# Designing a minibinder against a winged helix-turn-helix regulator

The target was a winged helix-turn-helix transcriptional regulator from Oceanipulchritudo coccoides.

Target sequence: MMRLLSHPERLKILCHLGVEGELNVGEILKRIPLSGSALSQHLAKLRKEGLVQTRKDRQTIYYRVGREDVMEILATLHGLYCEN

Starting binder, the first working design: SFAAMAEELLKEVKEEIEENKLTKEEAKEVLDFTELINASLYNAALKIIKRRGYSKEAAERLLNAAAIIAEMAIKTFLLEVIKEHEKRERRKNN

The two are predicted to dock like this:
Amino acid sequence: MMRLLSHPERLKILCHLGVEGELNVGEILKRIPLSGSALSQHLAKLRKEGLVQTRKDRQTIYYRVGREDVMEILATLHGLYCEN
Amino acid sequence: SFAAMAEELLKEVKEEIEENKLTKEEAKEVLDFTELINASLYNAALKIIKRRGYSKEAAERLLNAAAIIAEMAIKTFLLEVIKEHEKRERRKNN
């Protein structure tokens, strides 16, 4: 059986947040075909690794890449990966 | 450390190349991408550390984040190469 790498969706989430800024769950789901429960697990992992932060506005939770230095790393990756 | 994480990742990538029986050309594509991403993100992190004058602790946090991001990108690319390999193998059998 092929040993698959964990979750390419986590990178897609991170790249969307890095490029588009803040997104709530509904906006992320429009960009990436996932179940709500799968998305929640990915976001929890990204938060635990320190790659995303949350902000609550009224009853909505927004996710963002909170650190400018991490955003520079993602911009570098975007130039290498997404342009090719 | 970044170097330790990159070394372990390269070992995993080579194991997956062999396990999935990727062609010489596919293997080269994955290994070249692995080197490019690791080197580019490491260098980007070093530039940030120098420019911002990070403490040892802050530098290690950024290097760790860069290594995690590099790992995700490399594993995503490897999965794509494996999928394309499987498509090619199915077309040969038809």

All structures and outcomes here were computed, and none rests on measured affinity.

## The helical face around target Ile73 and Leu77

Round 1 tried I37V/L41Y/T76L/L78I. Binder Ile37 lay against target Leu77 and Leu80, Leu41 against target Ile73, Thr76 and Leu77, and binder Thr76 against target Pro8; Leu78 had no lasting contact. By the model's reckoning, the variant was a weaker binder, and it was dropped. Tyr41 added hydrogen bonds to target Tyr81 and the Thr76 backbone, but Val37 lost Leu80 and Leu76 traded Pro8 for Tyr81. The new bonds may not have repaid the disturbed packing.

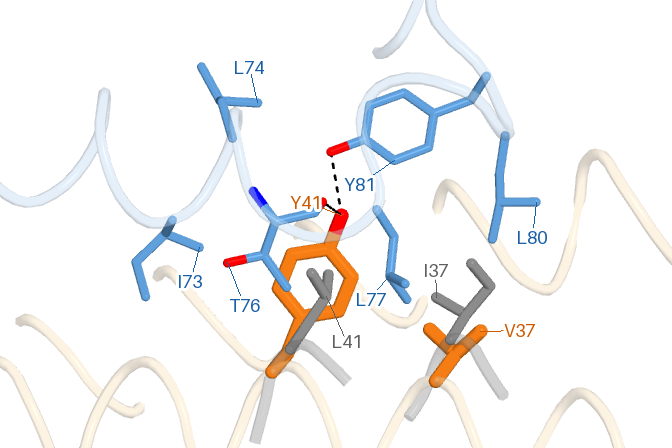
L41Y and I37V near target Ile73, Thr76, Leu77, Leu80 and Tyr81, with old side chains gray, new ones orange and target residues blue. The close-ups each come from a single predicted structure, whose polar contacts are dashed; a bond that most other predictions lack is treated as absent in the text.

Round 2 tried F33W/S40D/R52K/L79F. Binder Phe33, Ser40 and Leu79 touched target Tyr81, Leu80 and Pro8 respectively, while Arg52 formed salt bridges with target Glu68 and Glu72. Here the changes were predicted to keep binding steady, and were not kept. Phe79 added target Leu5 and Trp33 shifted to Leu80, but Asp40 left Leu80 and Lys52 bridged only Glu68. Gains and losses may have cancelled.

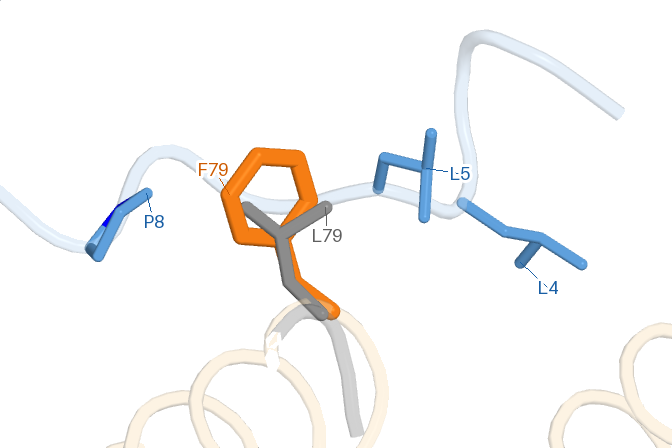
L79F beside target Leu4, Leu5 and Pro8.

Round 3 tried E19W/I69M/A73I/L79V. Binder Ile69 sat among target Leu51, Ile73 and Leu74, Ala73 met target Leu77, and Leu79 met Pro8; Glu19 had no regular partner. With these changes, the modelled binder held the target less firmly, so they were discarded. Met69 exchanged target Leu74 for Val70, and the new binder Ile73 also reached Leu11 and Tyr81. Neighboring binder residues lost contacts, suggesting that added bulk unsettled a snug core.

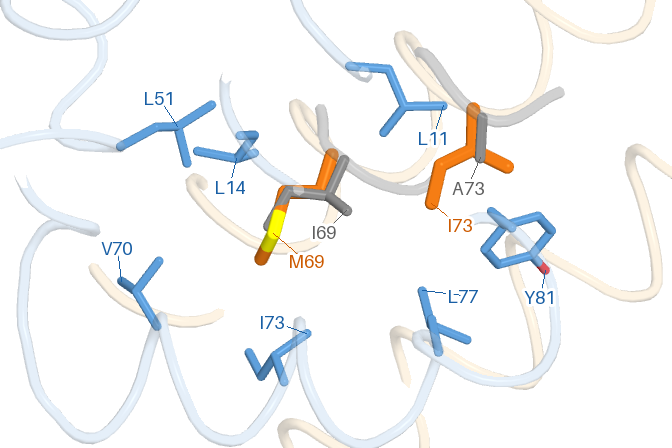
I69M and A73I among target Leu11, Leu51, Val70, Ile73, Leu77 and Tyr81.

## The target's loops and N-terminus

Round 4 tried A65L/R90A. Binder Ala65 only grazed target Leu51 and Val70, and Arg90 had no lasting contact. The model rated the variant a stronger binder, and it became the working design. Leu65 settled against target Leu51 and Arg67, while Ala90 stayed uninvolved. Leucine probably buried surface that alanine was too short to cover, though it was not tested alone.

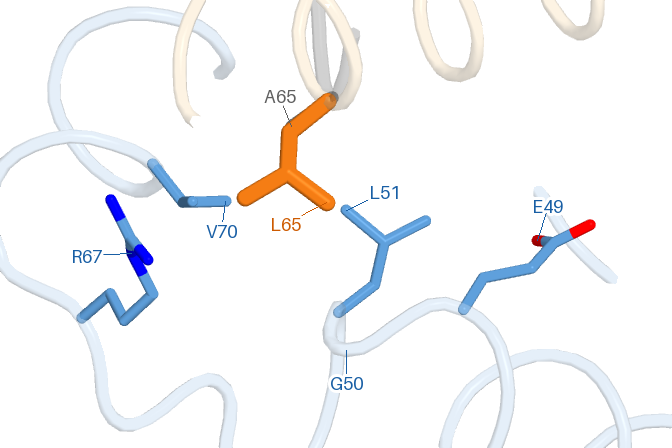
A65L beside target Gly50, Leu51, Arg67 and Val70.

Round 5 tried L36K/K75M. Binder Leu36 had no regular partner, and Lys75 lay along target Leu4 and His7. Here the pair raised predicted binding and was carried forward. Lys36 brushed target Leu80, and Met75 kept lysine's partners, so the contacts explained little. Methionine may have suited this partly nonpolar patch by offering similar reach without a charge.

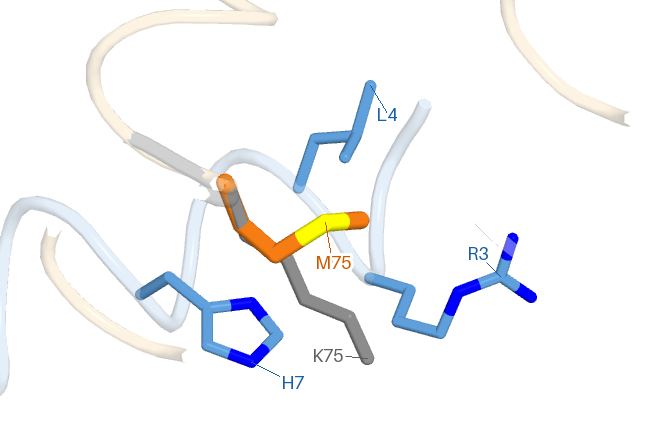
K75M beside target Arg3, Leu4 and His7.

Round 6 tried E16P/F33L/L62I/L65Y. Binder Glu16 grazed target Leu4, Phe33 touched Tyr81, Leu62 touched Asp69, and Leu65 now covered Gly50, Leu51 and Arg67. With these changes, the binder was predicted to hold far less firmly, and they were dropped. Ile62 and Tyr65 both gained target Val70, but Leu33 lost Tyr81 and binder Glu12 lost a salt bridge to target Arg3. Pro16, lacking a backbone NH, may have distorted the binder's first helix, and Tyr65 may have been too bulky.

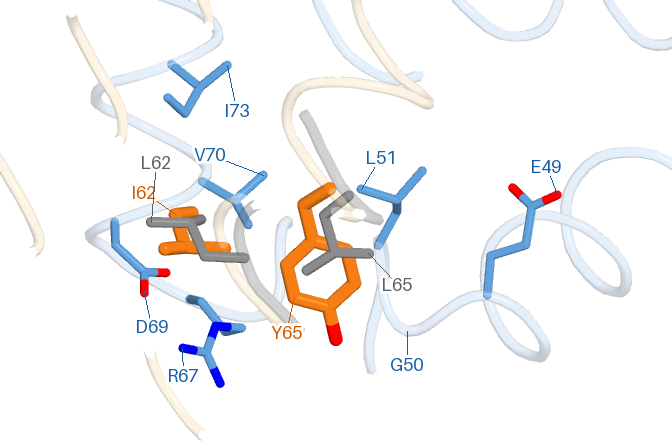
L65Y and L62I near target Gly50, Leu51, Arg67, Asp69 and Val70.

Round 7 tried N20H/R91E. Binder Asn20 lightly touched target Met1, and Arg91 had no lasting contact. By the model's reckoning, the variant was about as good a binder as the working design, which stayed. His20 rested more fully on Met1, but a probably mobile chain end may have offered little grip. Glu91 found no partner.

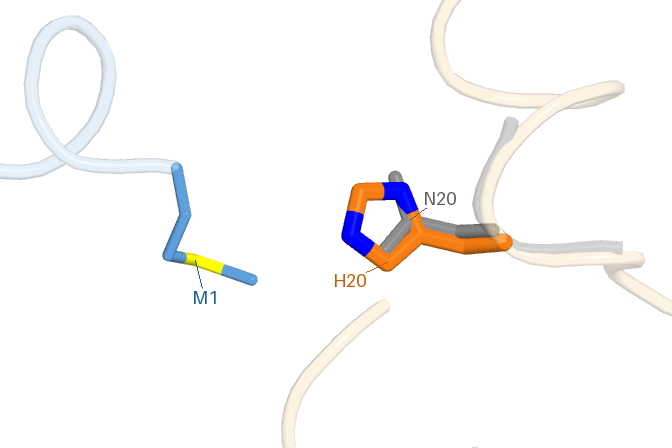
N20H beside target Met1.

Round 8 tried R61D/E80K. Binder Arg61 sat near the like charge of target Arg67, and Glu80 no longer had its starting hydrogen bond to target Tyr81. Here computed binding stayed about level, and neither change was kept. Asp61 formed a salt bridge with Arg67, which lost touch with binder Leu65; Lys80 found no partner. The bridge may merely have replaced that packing.

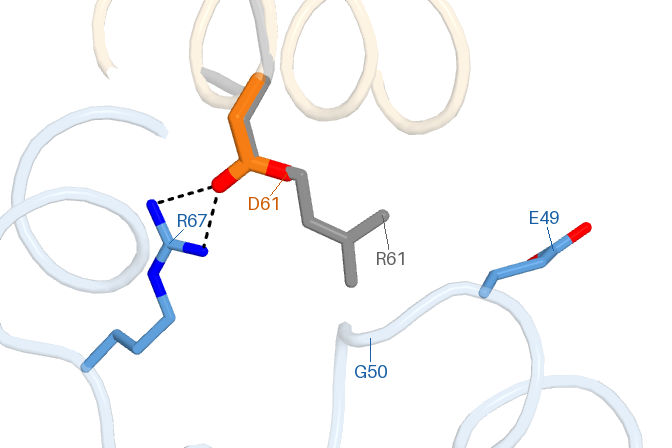
R61D near target Glu49, Gly50 and Arg67.

Round 9 tried E12K/I37H/L65F/M75S. Binder Glu12 paired with target Arg3, Ile37 touched Leu80, Leu65 covered Gly50, Leu51 and Arg67, and Met75 lay along Leu4 and His7. With these changes, the modelled binder held much less firmly, and they were discarded. Phe65 added target Val70, but Lys12 lost the salt bridge, and His37 and Ser75 only skimmed the target. Losses at several separate sites probably added up.

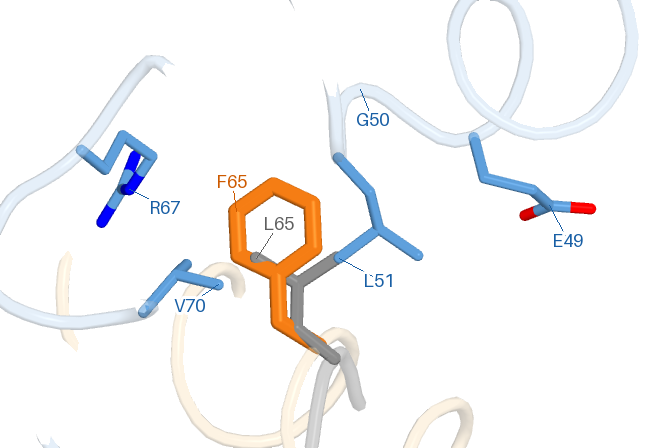
L65F beside target Gly50, Leu51, Arg67 and Val70.

Round 10 tried M75E/F77W. Binder Met75 touched target Leu4 and His7, and Phe77 touched Tyr81. The model judged the variant a weaker binder, so the working design stood. Trp77 extended to target Asn84, while Glu75 left both partners for Leu5, and binder Glu12 lost target Arg3. A carboxylate may have fitted poorly against Leu4, although the larger ring could also have contributed.

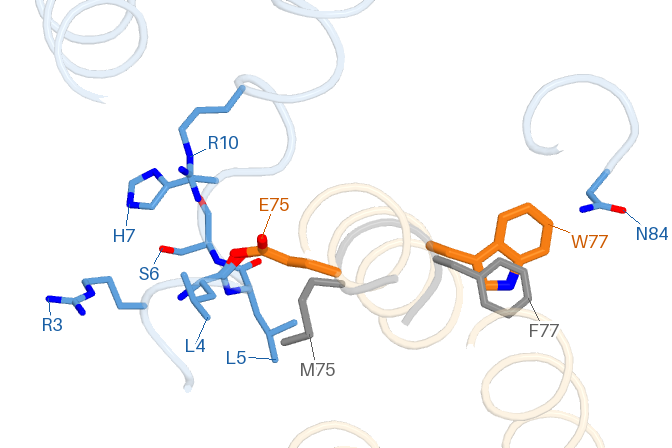
M75E and F77W with target Leu4, Leu5, His7 and Asn84.

## The hydrophobic center and its flanks

Round 11 tried A45L/M75I. Binder Ala45 grazed target Ile73, and Met75 lay along Leu4 and His7. Here the pair lowered predicted binding and was dropped. Ile75 kept methionine's partners. Leu45 pressed against target Ile73, but binder Ala44 lost target Thr76, and Ile48 lost target Asp69 and Ile73. Leucine may have wedged the helices apart, or branched isoleucine may have fitted less well than flexible methionine.

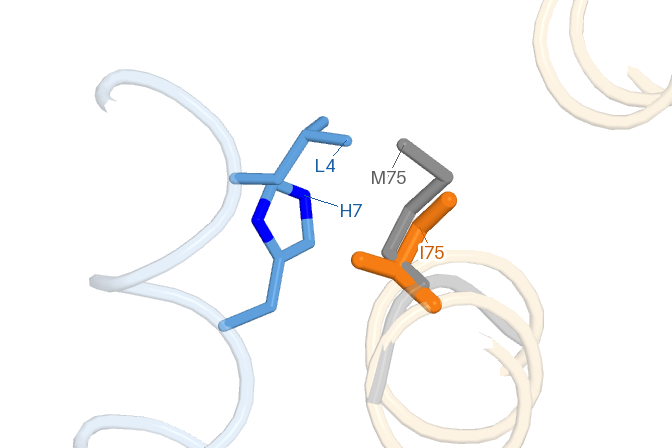
M75I beside target Leu4 and His7.

Round 12 tried L41Q/I48Y. Binder Leu41 lay against target Ile73, Thr76 and Leu77, and Ile48 against target Asp69, Glu72 and Ile73. With these changes, the binder's computed hold weakened, and neither was kept. Gln41 hydrogen-bonded to target Thr76 and the Ile73 backbone, while Tyr48 left Ile73 for the acidic Glu68. As with Tyr41, hydrogen bonds seemed a poor substitute for leucine's nonpolar fit, though neither replacement was tested alone.

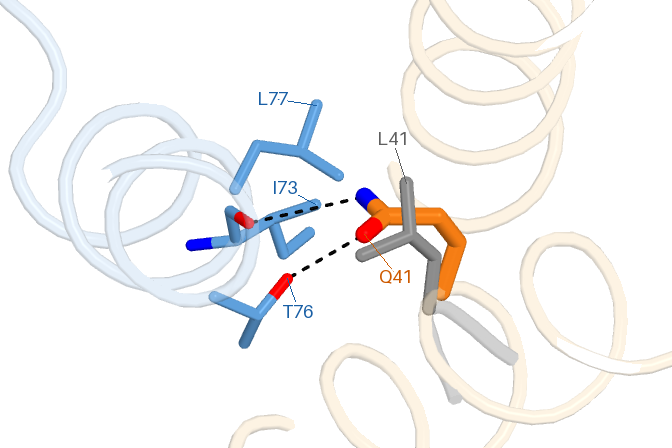
L41Q against target Ile73, Thr76 and Leu77.

Round 13 tried A73P/E80Y. Binder Ala73 met target Leu77, and Glu80 had no regular partner. By the model's reckoning, the variant was a weaker binder, and it was set aside. Pro73 also reached target Leu11 and Tyr81, but binder Thr76 lost Leu11 and Leu79 lost Pro8; Tyr80 stayed uninvolved. Proline probably bent the binder's third helix, displacing the following turns.

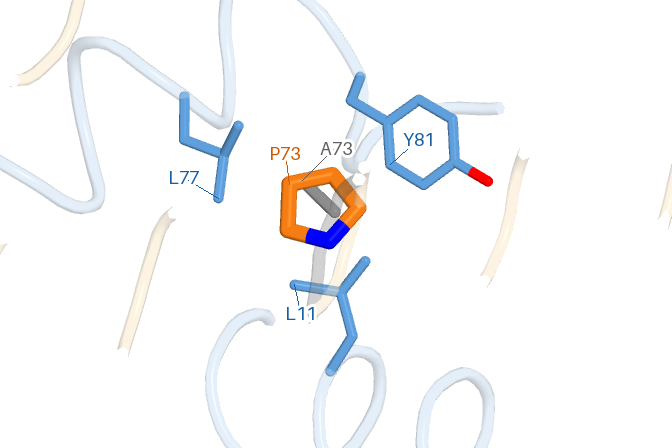
A73P among target Leu11, Leu77 and Tyr81.

## The charged rim and the surface by target Tyr81

Round 14 tried R61D/E84K. Binder Arg61 still faced target Arg67, and Glu84 had no lasting contact. Here predicted binding held steady, and the working design stayed. Asp61 again bridged to Arg67 as binder Leu65 lost it, and Lys84 found no partner. The repeat suggested that this charge reversal offered little by itself.

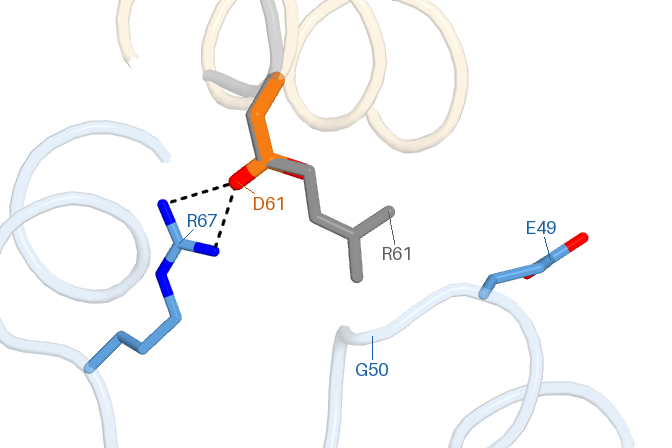
R61D with target Glu49, Gly50 and Arg67.

Round 15 tried V30A/S40G/R61D/N64R. Binder Ser40 touched target Leu80 and Arg61 faced Arg67, while Val30 and Asn64 had no regular partners. With these changes, the modelled binder held the target more firmly and became the working design. Asp61 bridged to Arg67, and Arg64 hydrogen-bonded to the backbone of target Glu49. Tiny Gly40 may have let its helix approach more closely: binder Lys36 gained packing and a backbone hydrogen bond with target Leu80, and Ile37 regained Leu77. Given the earlier Asp61 results, Arg64 and Gly40 were likelier contributors, but neither was isolated.

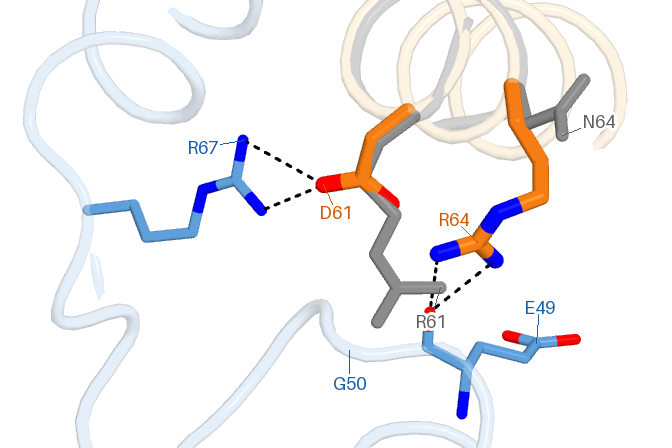
R61D and N64R beside target Glu49, Gly50 and Arg67.

Round 16 tried R52K/E86L. Binder Arg52 bridged target Glu68 and Glu72 and touched Asp69; Glu86 had no lasting contact. The model rated the variant about as good a binder, and it was not adopted. Neither Lys52 nor Leu86 engaged the target consistently. The lost salt bridges apparently mattered little, perhaps because water competed for them and the positive charge remained.

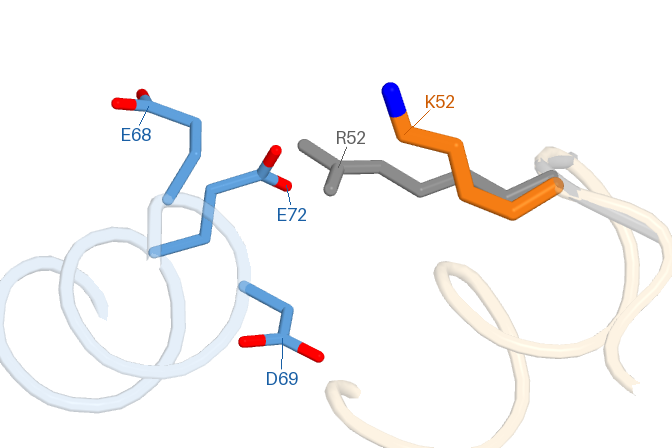
R52K near target Glu68, Asp69 and Glu72.

Round 17 tried A73K/F77M. Binder Ala73 met target Leu77 and made a backbone hydrogen bond to Tyr81, which Phe77 grazed. Here predicted binding fell sharply, and the pair was discarded. The model could not place the binder reliably, so new contacts were unknown. A long, charged lysine was probably hard to bury in alanine's small, nonpolar space.

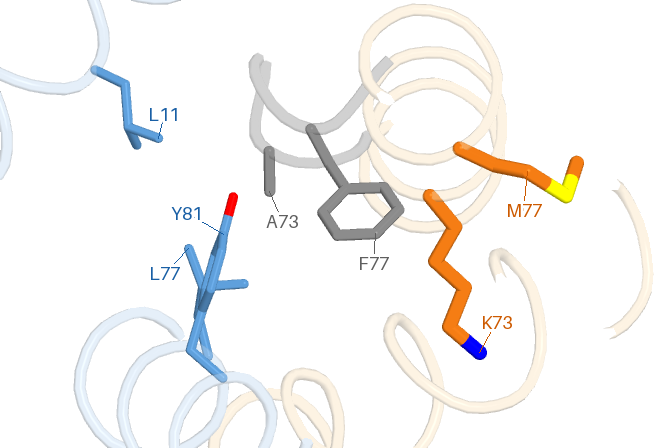
A73K and F77M laid onto the earlier design's pose, with target Leu11, Leu77 and Tyr81.

## The whole interface

The best design came from round 15 and carried V30A/L36K/S40G/R61D/N64R/A65L/K75M/R90A. It was predicted to bind far better than the start, with a confidently modelled interface.

Final sequence: SFAAMAEELLKEVKEEIEENKLTKEEAKEALDFTEKINAGLYNAALKIIKRRGYSKEAAEDLLRLAAIIAEMAIMTFLLEVIKEHEKREARKNN

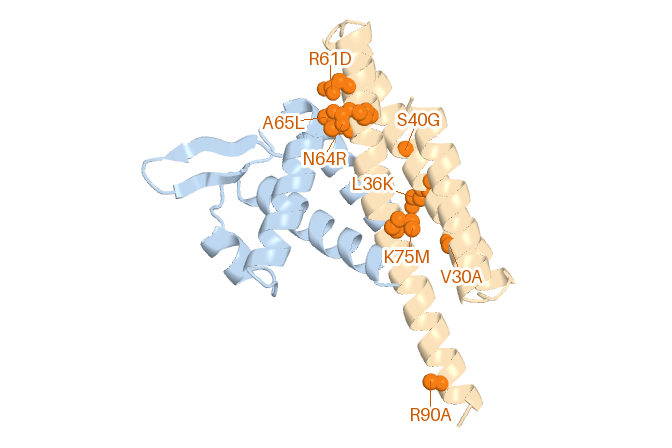
The final complex, with the target pale blue, the binder pale orange and side chains that differ from the start as orange spheres.

Changes always came in groups, so single-position preferences remained inferences. The predictions favored a close-fitting hydrophobic core, with binder Ile37, Leu41, Ile48 and Ile69 covering target Leu51, Ile73, Leu74, Leu77 and Leu80. Small alanines at binder positions 45 and 73 seemed to leave room for that fit, and Phe33 covered target Tyr81. Leucine was favored at binder position 65, against target Gly50 and Leu51, and flexible, uncharged methionine at 75, along target Leu4 and His7.

At the rim, the favored design offered Arg64 and Lys36 to target backbone groups, Gly40 beside target Leu80, and positive residues to target Glu68 and Glu72. Gaining or losing salt bridges at binder positions 61 and 52 made little predicted difference. The predictions went against variants with prolines inside helices, polar residues in the core, extra bulk at binder positions 45 or 73, or aromatic rings at 65, even when those side chains reached more of the target.